User: The target is a hemerythrin-like domain-containing protein from Azospirillum.

Target sequence: MSDLVRTLKNEHGQLKELLDRVKVLGIGSAEGQRALRGARQVFVDHLAHEDRDFYPAFLAASAGRPDAERMAMQFAAEMTAISKDILGFFDKYKDGGSGLEYARDFGRLSAALFLRWHKEESILYTRYAELAATKAA

Starting nanobody, numbered sequentially along the chain: QVQLQESGGGLVQAGGSLRLSCAVSGITVSSYIMYWYRQAPGKQRELVAIIFTTGSTYYADSAKGRFTISRDNTKNTVYLQMDNLKPEDTAVYYCNAKLAISNYWGQGTQVTVSS

The predicted pose of the binder on its target:
């Protein structure tokens, strides 16, 4: 597993832990609100890491393989849409909010994010590792 | 504050060439991933080309071999050189700057390729 993929998977794990902490603390406390704002920053840094390092590396490794190139662009487009929803959630609740509405929104968005990261790790990152190994050989 | 201004579009006969420019203010183009997209009437917006912060480039299949994206950091401008134009290249072309949560769009420039 390349250093890049290992680092990105670790970032997913850190974000999962942060979201779990926000869930436990709740949005009604100042500590929970601070945790939510912190999770937002880690999420933004993760997106920047993928944009700056992962996608260029994937596209370089996928040269001459149109199916791999299309996969990367499809994953990136889907993440752009998901990111708008996630960032909207963080901004909506950064200073608290309705308990019921928050719980519904948190559950929906955290499930979508966990599913997305699973898809990235099982499909996208796996494909990258295969392509990178082939190019190096 | 941040402005992306496309220019260089127009009417051209099939087989001709155009060079689109995206003059940028408020951000440094070399710090952003810069894109060209296009949208024909009644169609979804589609990716044409990317220039990454490293200078690496990517082209959609429809653009490979005919279009070239480039960047002039001293002019803070991104270009799309379009050669061997075809009627199916007719669209509004958009410049886009993206990094993490930042996402800036130009207003677009019309390219019309007559047969």
């Amino acid at each position: 597993m390349s250093d890049l993929v290992r680092t990105l998977k670790n970032e997913h794990g850190q974000l999962k832990e942060l979201l779990d902490r926000v869930k436990v603390l709740g949005i009604g406390s100042a500590e929970g609100q601070r945790a939510l704002r912190g999770a937002r920053q880690v999420f933004v840094d993760h997106l920047a890491h993928e944009d700056r390092d992962f996608y260029p590396a994937f596209l370089a490794a996928s040269a001459g393989r149109p199916d791999a190139e299309r996969m990367a662009m499809q994953f990136a487009a889907e993440m752009t849409a998901i990111s708008k929803d996630i960032l909207g959630f963080f901004d909506k609740y950064k200073d608290g909010g309705s308990g019921l509405e928050y719980a519904r929104d948190f559950g929906r968005l955290s499930a979508a994010l966990f599913l997305r990261w699973h898809k990235e790790e099982s499909i996208l990152y796996t494909r990258y590792a295969e392509l990178a190994a082939t190019k190096a050989a | 504050q941040v402005q992306l201004q496309e220019s260089g579009g127009g009417l051209v006969q099939a087989g001709g060439s155009l060079r689109l420019s995206c003059a940028v203010s408020g951000i440094t183009v070399s710090s952003y991933i810069m894109y060209w997209y296009r949208q024909a009437p009644g169609k979804q917006r589609e990716l044409v080309a990317i220039i990454f912060t490293t200078g690496s480039t990517y082209y959609a299949d429809s653009a490979k071999g005919r279009f070239t994206i480039s960047r002039d950091n001293t002019k803070n401008t991104v270009y799309l050189q379009m050669d061997n134009l075809k009627p199916e290249d007719t669209a509004v072309y958009y410049c886009n700057a993206k990094l993490a949560i930042s996402n800036y769009w130009g207003q677009g420039t019309q390219v019309t390729v007559s047969s």

Reply: All structures and binding outcomes here are computed predictions, and none is an experimental measurement.

User: What does K98A do? The binder's Lys98, in CDR3, forms a salt bridge with the target's Asp51.

Reply: It is predicted to be deleterious compared with the starting design, our baseline. No reliable binding pose emerges, probably because alanine cannot pair with Asp51's negative charge.

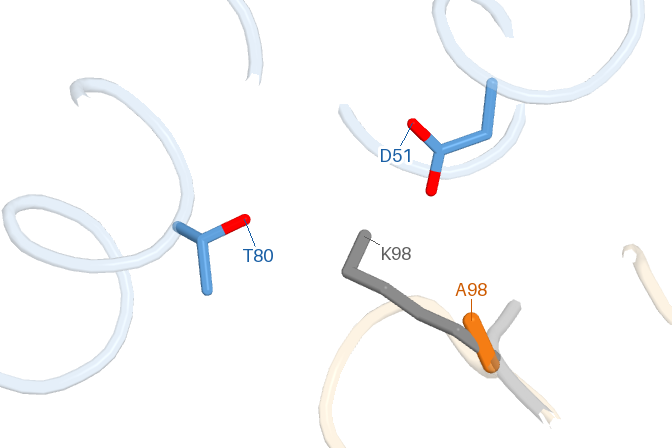
K98A is overlaid on the baseline pose near target Asp51 and Thr80, with the old side chain gray, the new one orange and target residues blue. In every panel, a dashed line is a polar contact in that particular model; the description keeps to bonds found in a majority of the models.

User: And T53Q? Thr53, in CDR2, only grazes the target's Arg52.

Reply: This edit is predicted to be deleterious, leaving the pose uncertain. So faint an original contact does little to explain that.

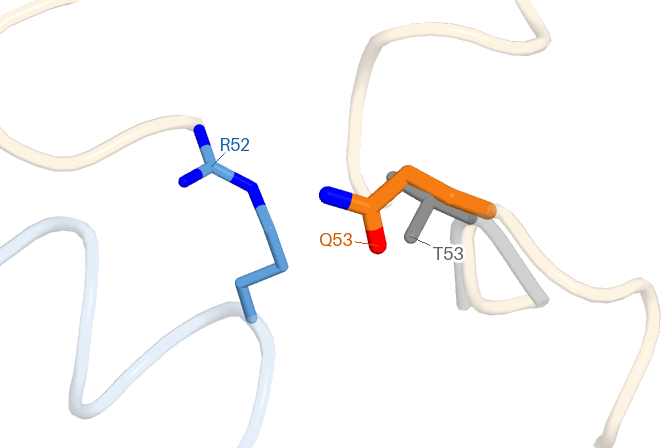
T53Q is overlaid on the baseline pose beside target Arg52.

User: What about T53K at the same spot?

Reply: It too is predicted to be deleterious, with no dependable pose. Lysine could repel the target's Arg52, but uncharged glutamine also loses, so a longer side chain may simply fit poorly.

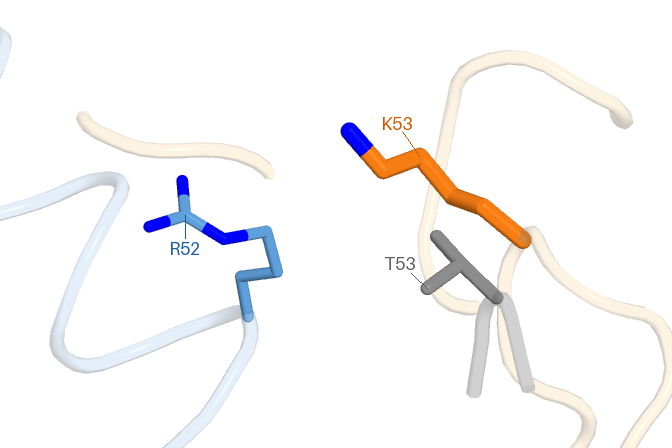
T53K is shown with target Arg52.

User: Suppose F52M comes with A100P. Phe52, in CDR2, packs against target Pro56 and Leu59. Ala100, in CDR3, touches target Ala48 and hydrogen-bonds to Asp51 through its backbone.

Reply: The pair is predicted to be deleterious, and the binder finds no settled position. Proline has no backbone NH to donate, which may break the bond to Asp51, though either edit could be responsible.

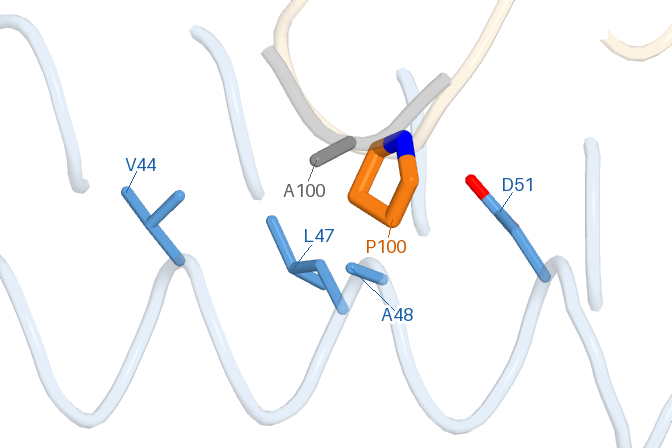
A100P is overlaid on the baseline pose near target Val44, Leu47, Ala48 and Asp51.

User: How does I33F fare? Ile33, in CDR1, rests against the target's Asp51.

Reply: The edit is predicted to be deleterious. There is no trustworthy pose to inspect, but a ring might crowd Asp51 where CDR3 also binds.

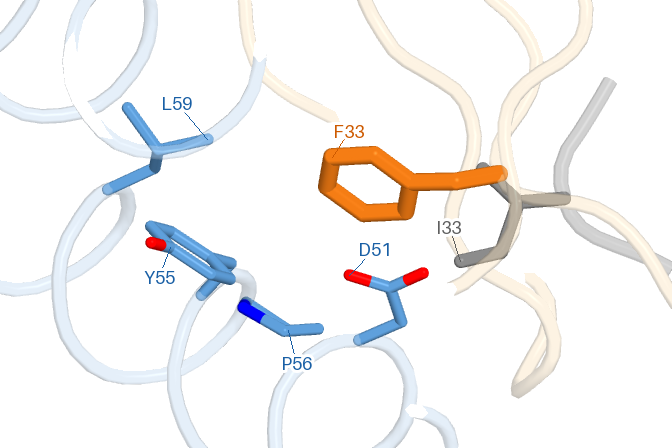
I33F is shown with target Asp51, Tyr55, Pro56 and Leu59.

User: What if K98V replaces the lysine that pairs with target Asp51?

Reply: Valine is predicted to be deleterious and leaves the pose unresolved. As with alanine, losing the lysine's charge and reach is the likely cause.

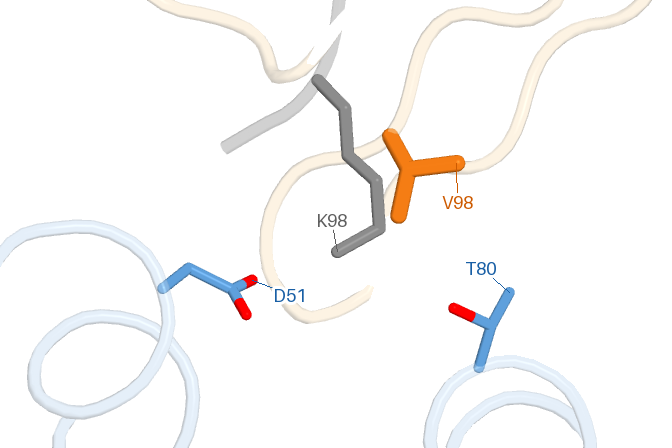
K98V is shown with target Asp51 and Thr80.

User: Consider Y58H with I101Y. Tyr58, in CDR2, lies against target Leu59, Glu69 and Met73, while Ile101, in CDR3, meets target Val44 and Leu87.

Reply: Together they are predicted to be deleterious, without a credible pose. Tyrosine may be too bulky for the hydrophobic patch around target Val44, but its effect cannot be separated from the histidine's.

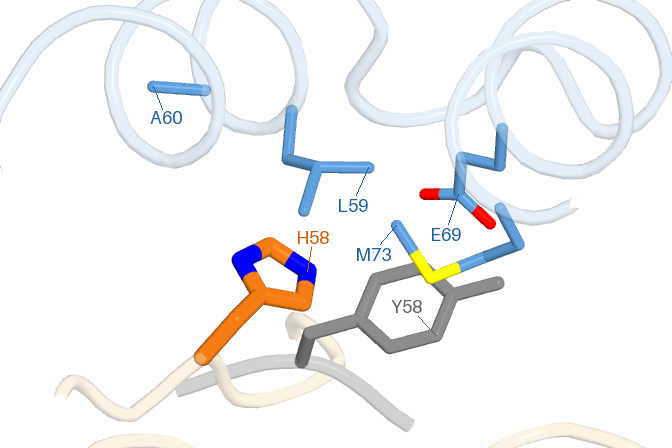
Y58H is shown with target Leu59, Ala60, Glu69 and Met73.

User: What happens with L99F? Leu99, in CDR3, just brushes target Asp51 and Arg52.

Reply: It is predicted to be beneficial and becomes the baseline. Phe99 packs against target Ala48, Asp51 and Arg52, its broad ring probably covering helix surface that leucine hardly reaches. Elsewhere, the binder's Thr54, Lys98 and Ala100 gain contacts with target Pro56, Thr80 and Leu47, respectively.

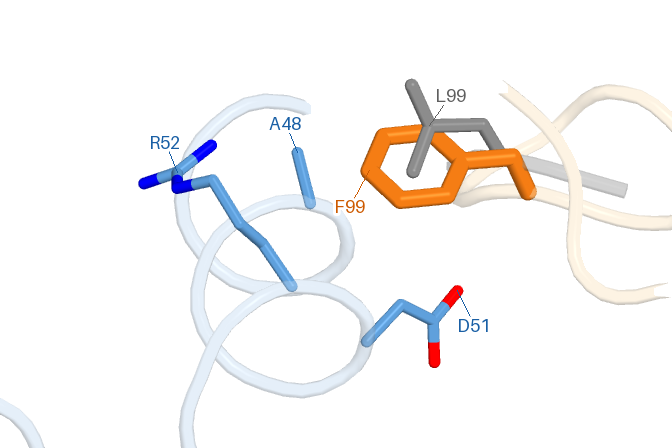
L99F is shown with target Ala48, Asp51 and Arg52.

User: From there, what about F99M with A100I? Phe99 has the contacts just described, and Ala100 touches target Leu47 and Ala48 while bonding to Asp51.

Reply: This design is predicted to be strongly deleterious and yields no reliable pose. Methionine gives up the flat ring, and isoleucine adds bulk close to the helix; either could matter.

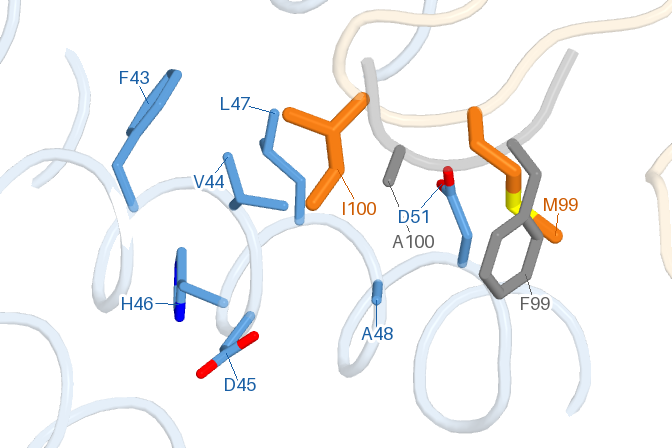
F99M and A100I are overlaid on the baseline pose near target Val44, Leu47, Ala48 and Asp51.

User: And Y58G with I101L? Tyr58 now contacts target Glu69 and Met73, and Ile101 still meets target Val44 and Leu87.

Reply: The combination is predicted to be beneficial, so both edits enter the baseline. Gly58 only skims target Met73, while Leu101 nestles against target Val44, Leu47, Ser83 and Ile86. The binder's own Leu47 picks up target Met73, Phe52 picks up target Tyr55, and Lys98 recovers its Asp51 salt bridge, absent from the previous baseline. Leucine's shape may fit its patch better, or removing the tyrosine may let the binder settle; neither edit is isolated.

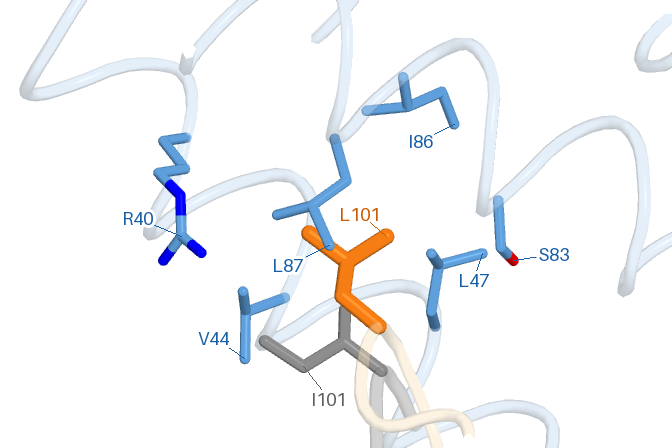
I101L is shown with target Val44, Leu47, Ser83, Ile86 and Leu87.

User: How about G58M with K98W? Gly58 skims target Met73, and Lys98 pairs with Asp51 while lying against target Met79 and Thr80.

Reply: They are predicted to be strongly deleterious, with the pose left in doubt. Tryptophan cannot form the salt bridge, which fits the earlier losses at 98, though methionine's added bulk may contribute.

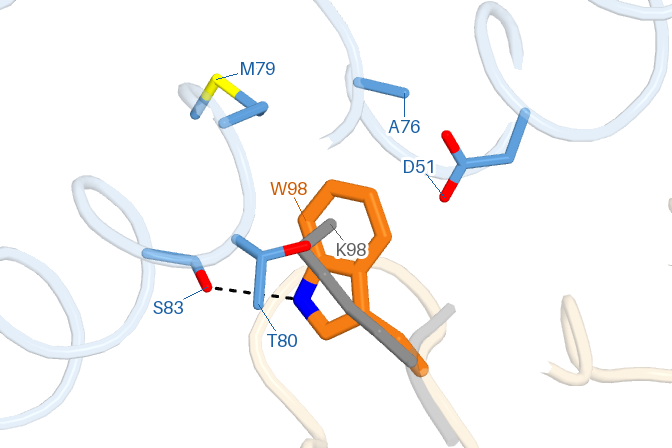
K98W is shown with target Asp51, Ala76, Met79, Thr80 and Ser83.

User: What about K98A with F99S? Both old residues contact target Asp51, with Lys98 also on Met79 and Thr80, and Phe99 on Ala48 and Arg52.

Reply: The design is predicted to be strongly deleterious. No convincing pose remains, plausibly because the charge pair and the ring's packing disappear together.

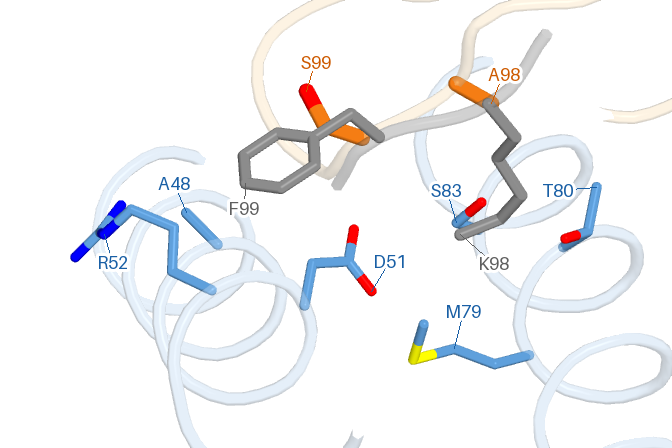
K98A and F99S are shown with target Ala48, Asp51, Arg52, Met79 and Thr80.

User: What does Y59V do? Tyr59, in CDR2, makes only glancing contact with the target's Met73.

Reply: It is predicted to be beneficial and joins the baseline. Val59 touches Met73 just as lightly, so the contacts do not explain the gain.

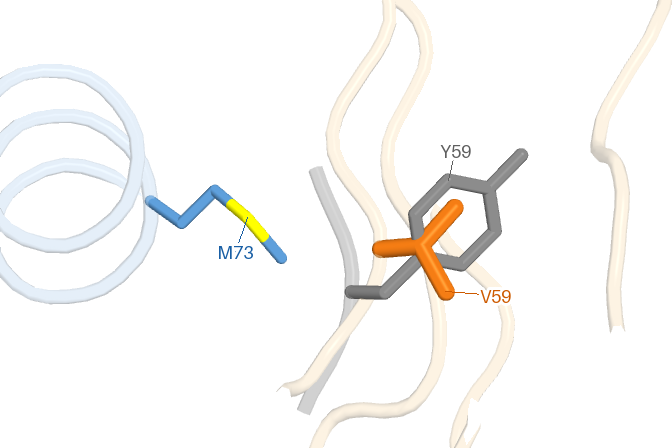
Y59V is shown with target Met73.

User: And I33V with F52V? Ile33 rests on target Asp51, and Phe52 now lies against target Tyr55, Leu59 and Ala76.

Reply: This pair is predicted to be beneficial, and both edits carry forward. Val33 keeps the Asp51 contact, Val52 packs against target Pro56 and Leu59, and the binder's Val59 gains a backbone hydrogen bond to target Glu69. In exchange, the binder's Tyr35 loses its hydrogen bond to the backbone of target Ala76 and its contact with Ala77, and the binder's Ser56 leaves target Leu59. Smaller side chains may let CDR2 reseat, but neither edit can take the credit alone.

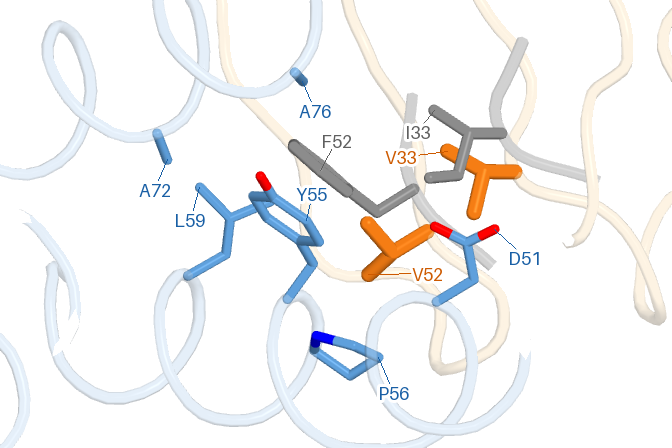
I33V and F52V are shown with target Asp51, Tyr55, Pro56, Leu59 and Ala76.

User: What about A100I by itself? Ala100 now touches target Val44, Leu47 and Ala48, keeping its backbone bond to Asp51.

Reply: Even alone, it is predicted to be strongly deleterious, and no firm pose emerges. The space probably suits only a small side chain, consistent with both earlier designs that replaced this alanine.

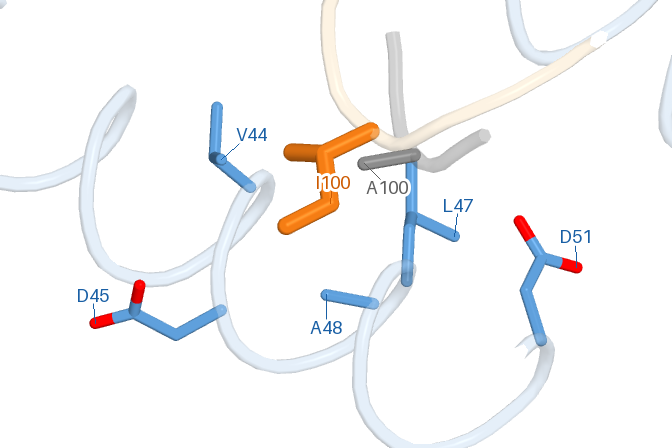
A100I is overlaid on the baseline pose near target Val44, Leu47, Ala48 and Asp51.

User: Suppose F99L and L101I restore the starting residues. Phe99 covers target Ala48, Asp51 and Arg52, and Leu101 meets target Val44, Leu47, Ser83 and Ile86.

Reply: The double reversion is predicted to be strongly deleterious. Leu99 keeps only target Arg52, Ile101 returns to target Val44 and Leu87, and Ala100 loses Val44. CDR3 seems to fit less snugly, though each edit's share is unknown.

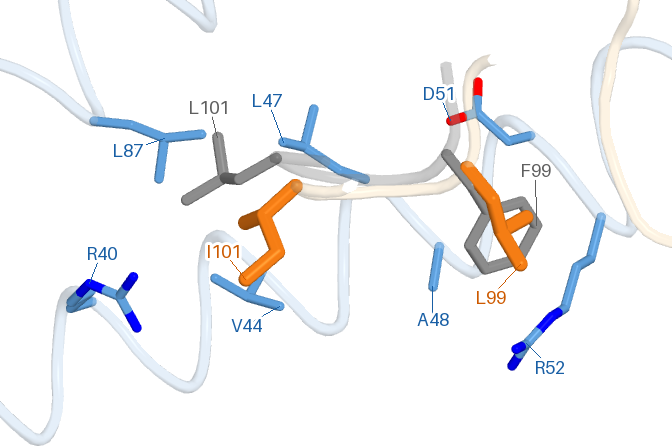
F99L and L101I are shown with target Val44, Ala48, Asp51, Arg52 and Leu87.

User: How does G58F fare? Gly58 sits in faint contact with target Glu69 and Met73.

Reply: It is predicted to be strongly deleterious. Phe58 packs against target Leu59, Glu69 and Met73, and Leu101 gains target Phe43, but Leu101 loses Ile86 and Val59 loses its bond to Glu69. The starting design accommodates tyrosine here, yet in this baseline a ring may push the binder out of position, outweighing the added packing.

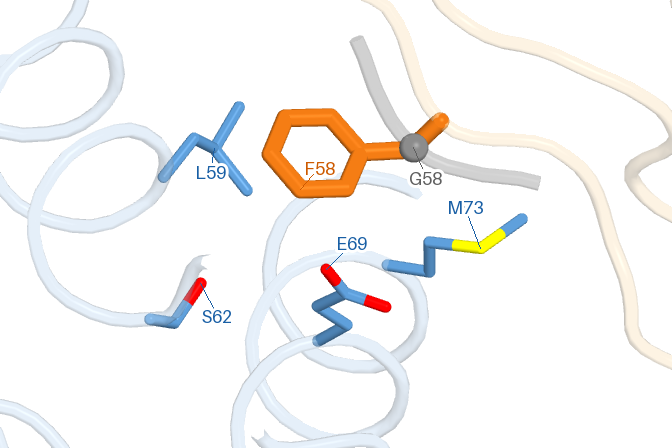
G58F is shown with target Leu59, Ser62, Glu69 and Met73.

User: Which design is best overall, and what does this target want?

Reply: The best carries I33V, F52V, Y58G, Y59V, L99F and I101L. It is predicted to be far better than the start, with a confidently modelled interface.

Its sequence is: QVQLQESGGGLVQAGGSLRLSCAVSGITVSSYVMYWYRQAPGKQRELVAIIVTTGSTGVADSAKGRFTISRDNTKNTVYLQMDNLKPEDTAVYYCNAKFALSNYWGQGTQVTVSS

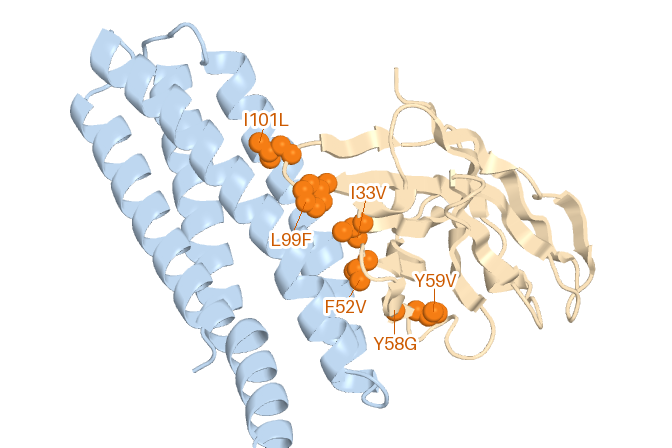
The final complex has the target in pale blue, the binder in pale orange and the changed side chains as orange spheres.

The predictions favor a CDR3 built around the target's Asp51. Lysine at 98 supplies the salt bridge, and phenylalanine at 99 spreads over target Ala48, Asp51 and Arg52. Alanine at 100 fits close to the helix and bonds to Asp51 through its backbone, while leucine at 101 meets the largely hydrophobic patch of target Val44, Leu47, Ser83 and Ile86.

In the other loops they favor compact residues: valine at 33 against target Asp51, valine at 52 against target Pro56 and Leu59, glycine at 58, and valine at 59, whose backbone bonds to target Glu69. The support for Val33, Val52, Gly58 and Leu101 comes from paired edits.

The unedited framework also contributes. The binder's Leu47 joins CDR2's Ile50 on target Met73, Tyr37 hydrogen-bonds to target Thr80, and Asp61 and Lys64 form salt bridges with target Arg70 and Glu69, respectively.

The predictions argue against removing the charge at 98 or the ring at 99, enlarging Ala100, lengthening Thr53, or putting phenylalanine at 33 or in place of Gly58.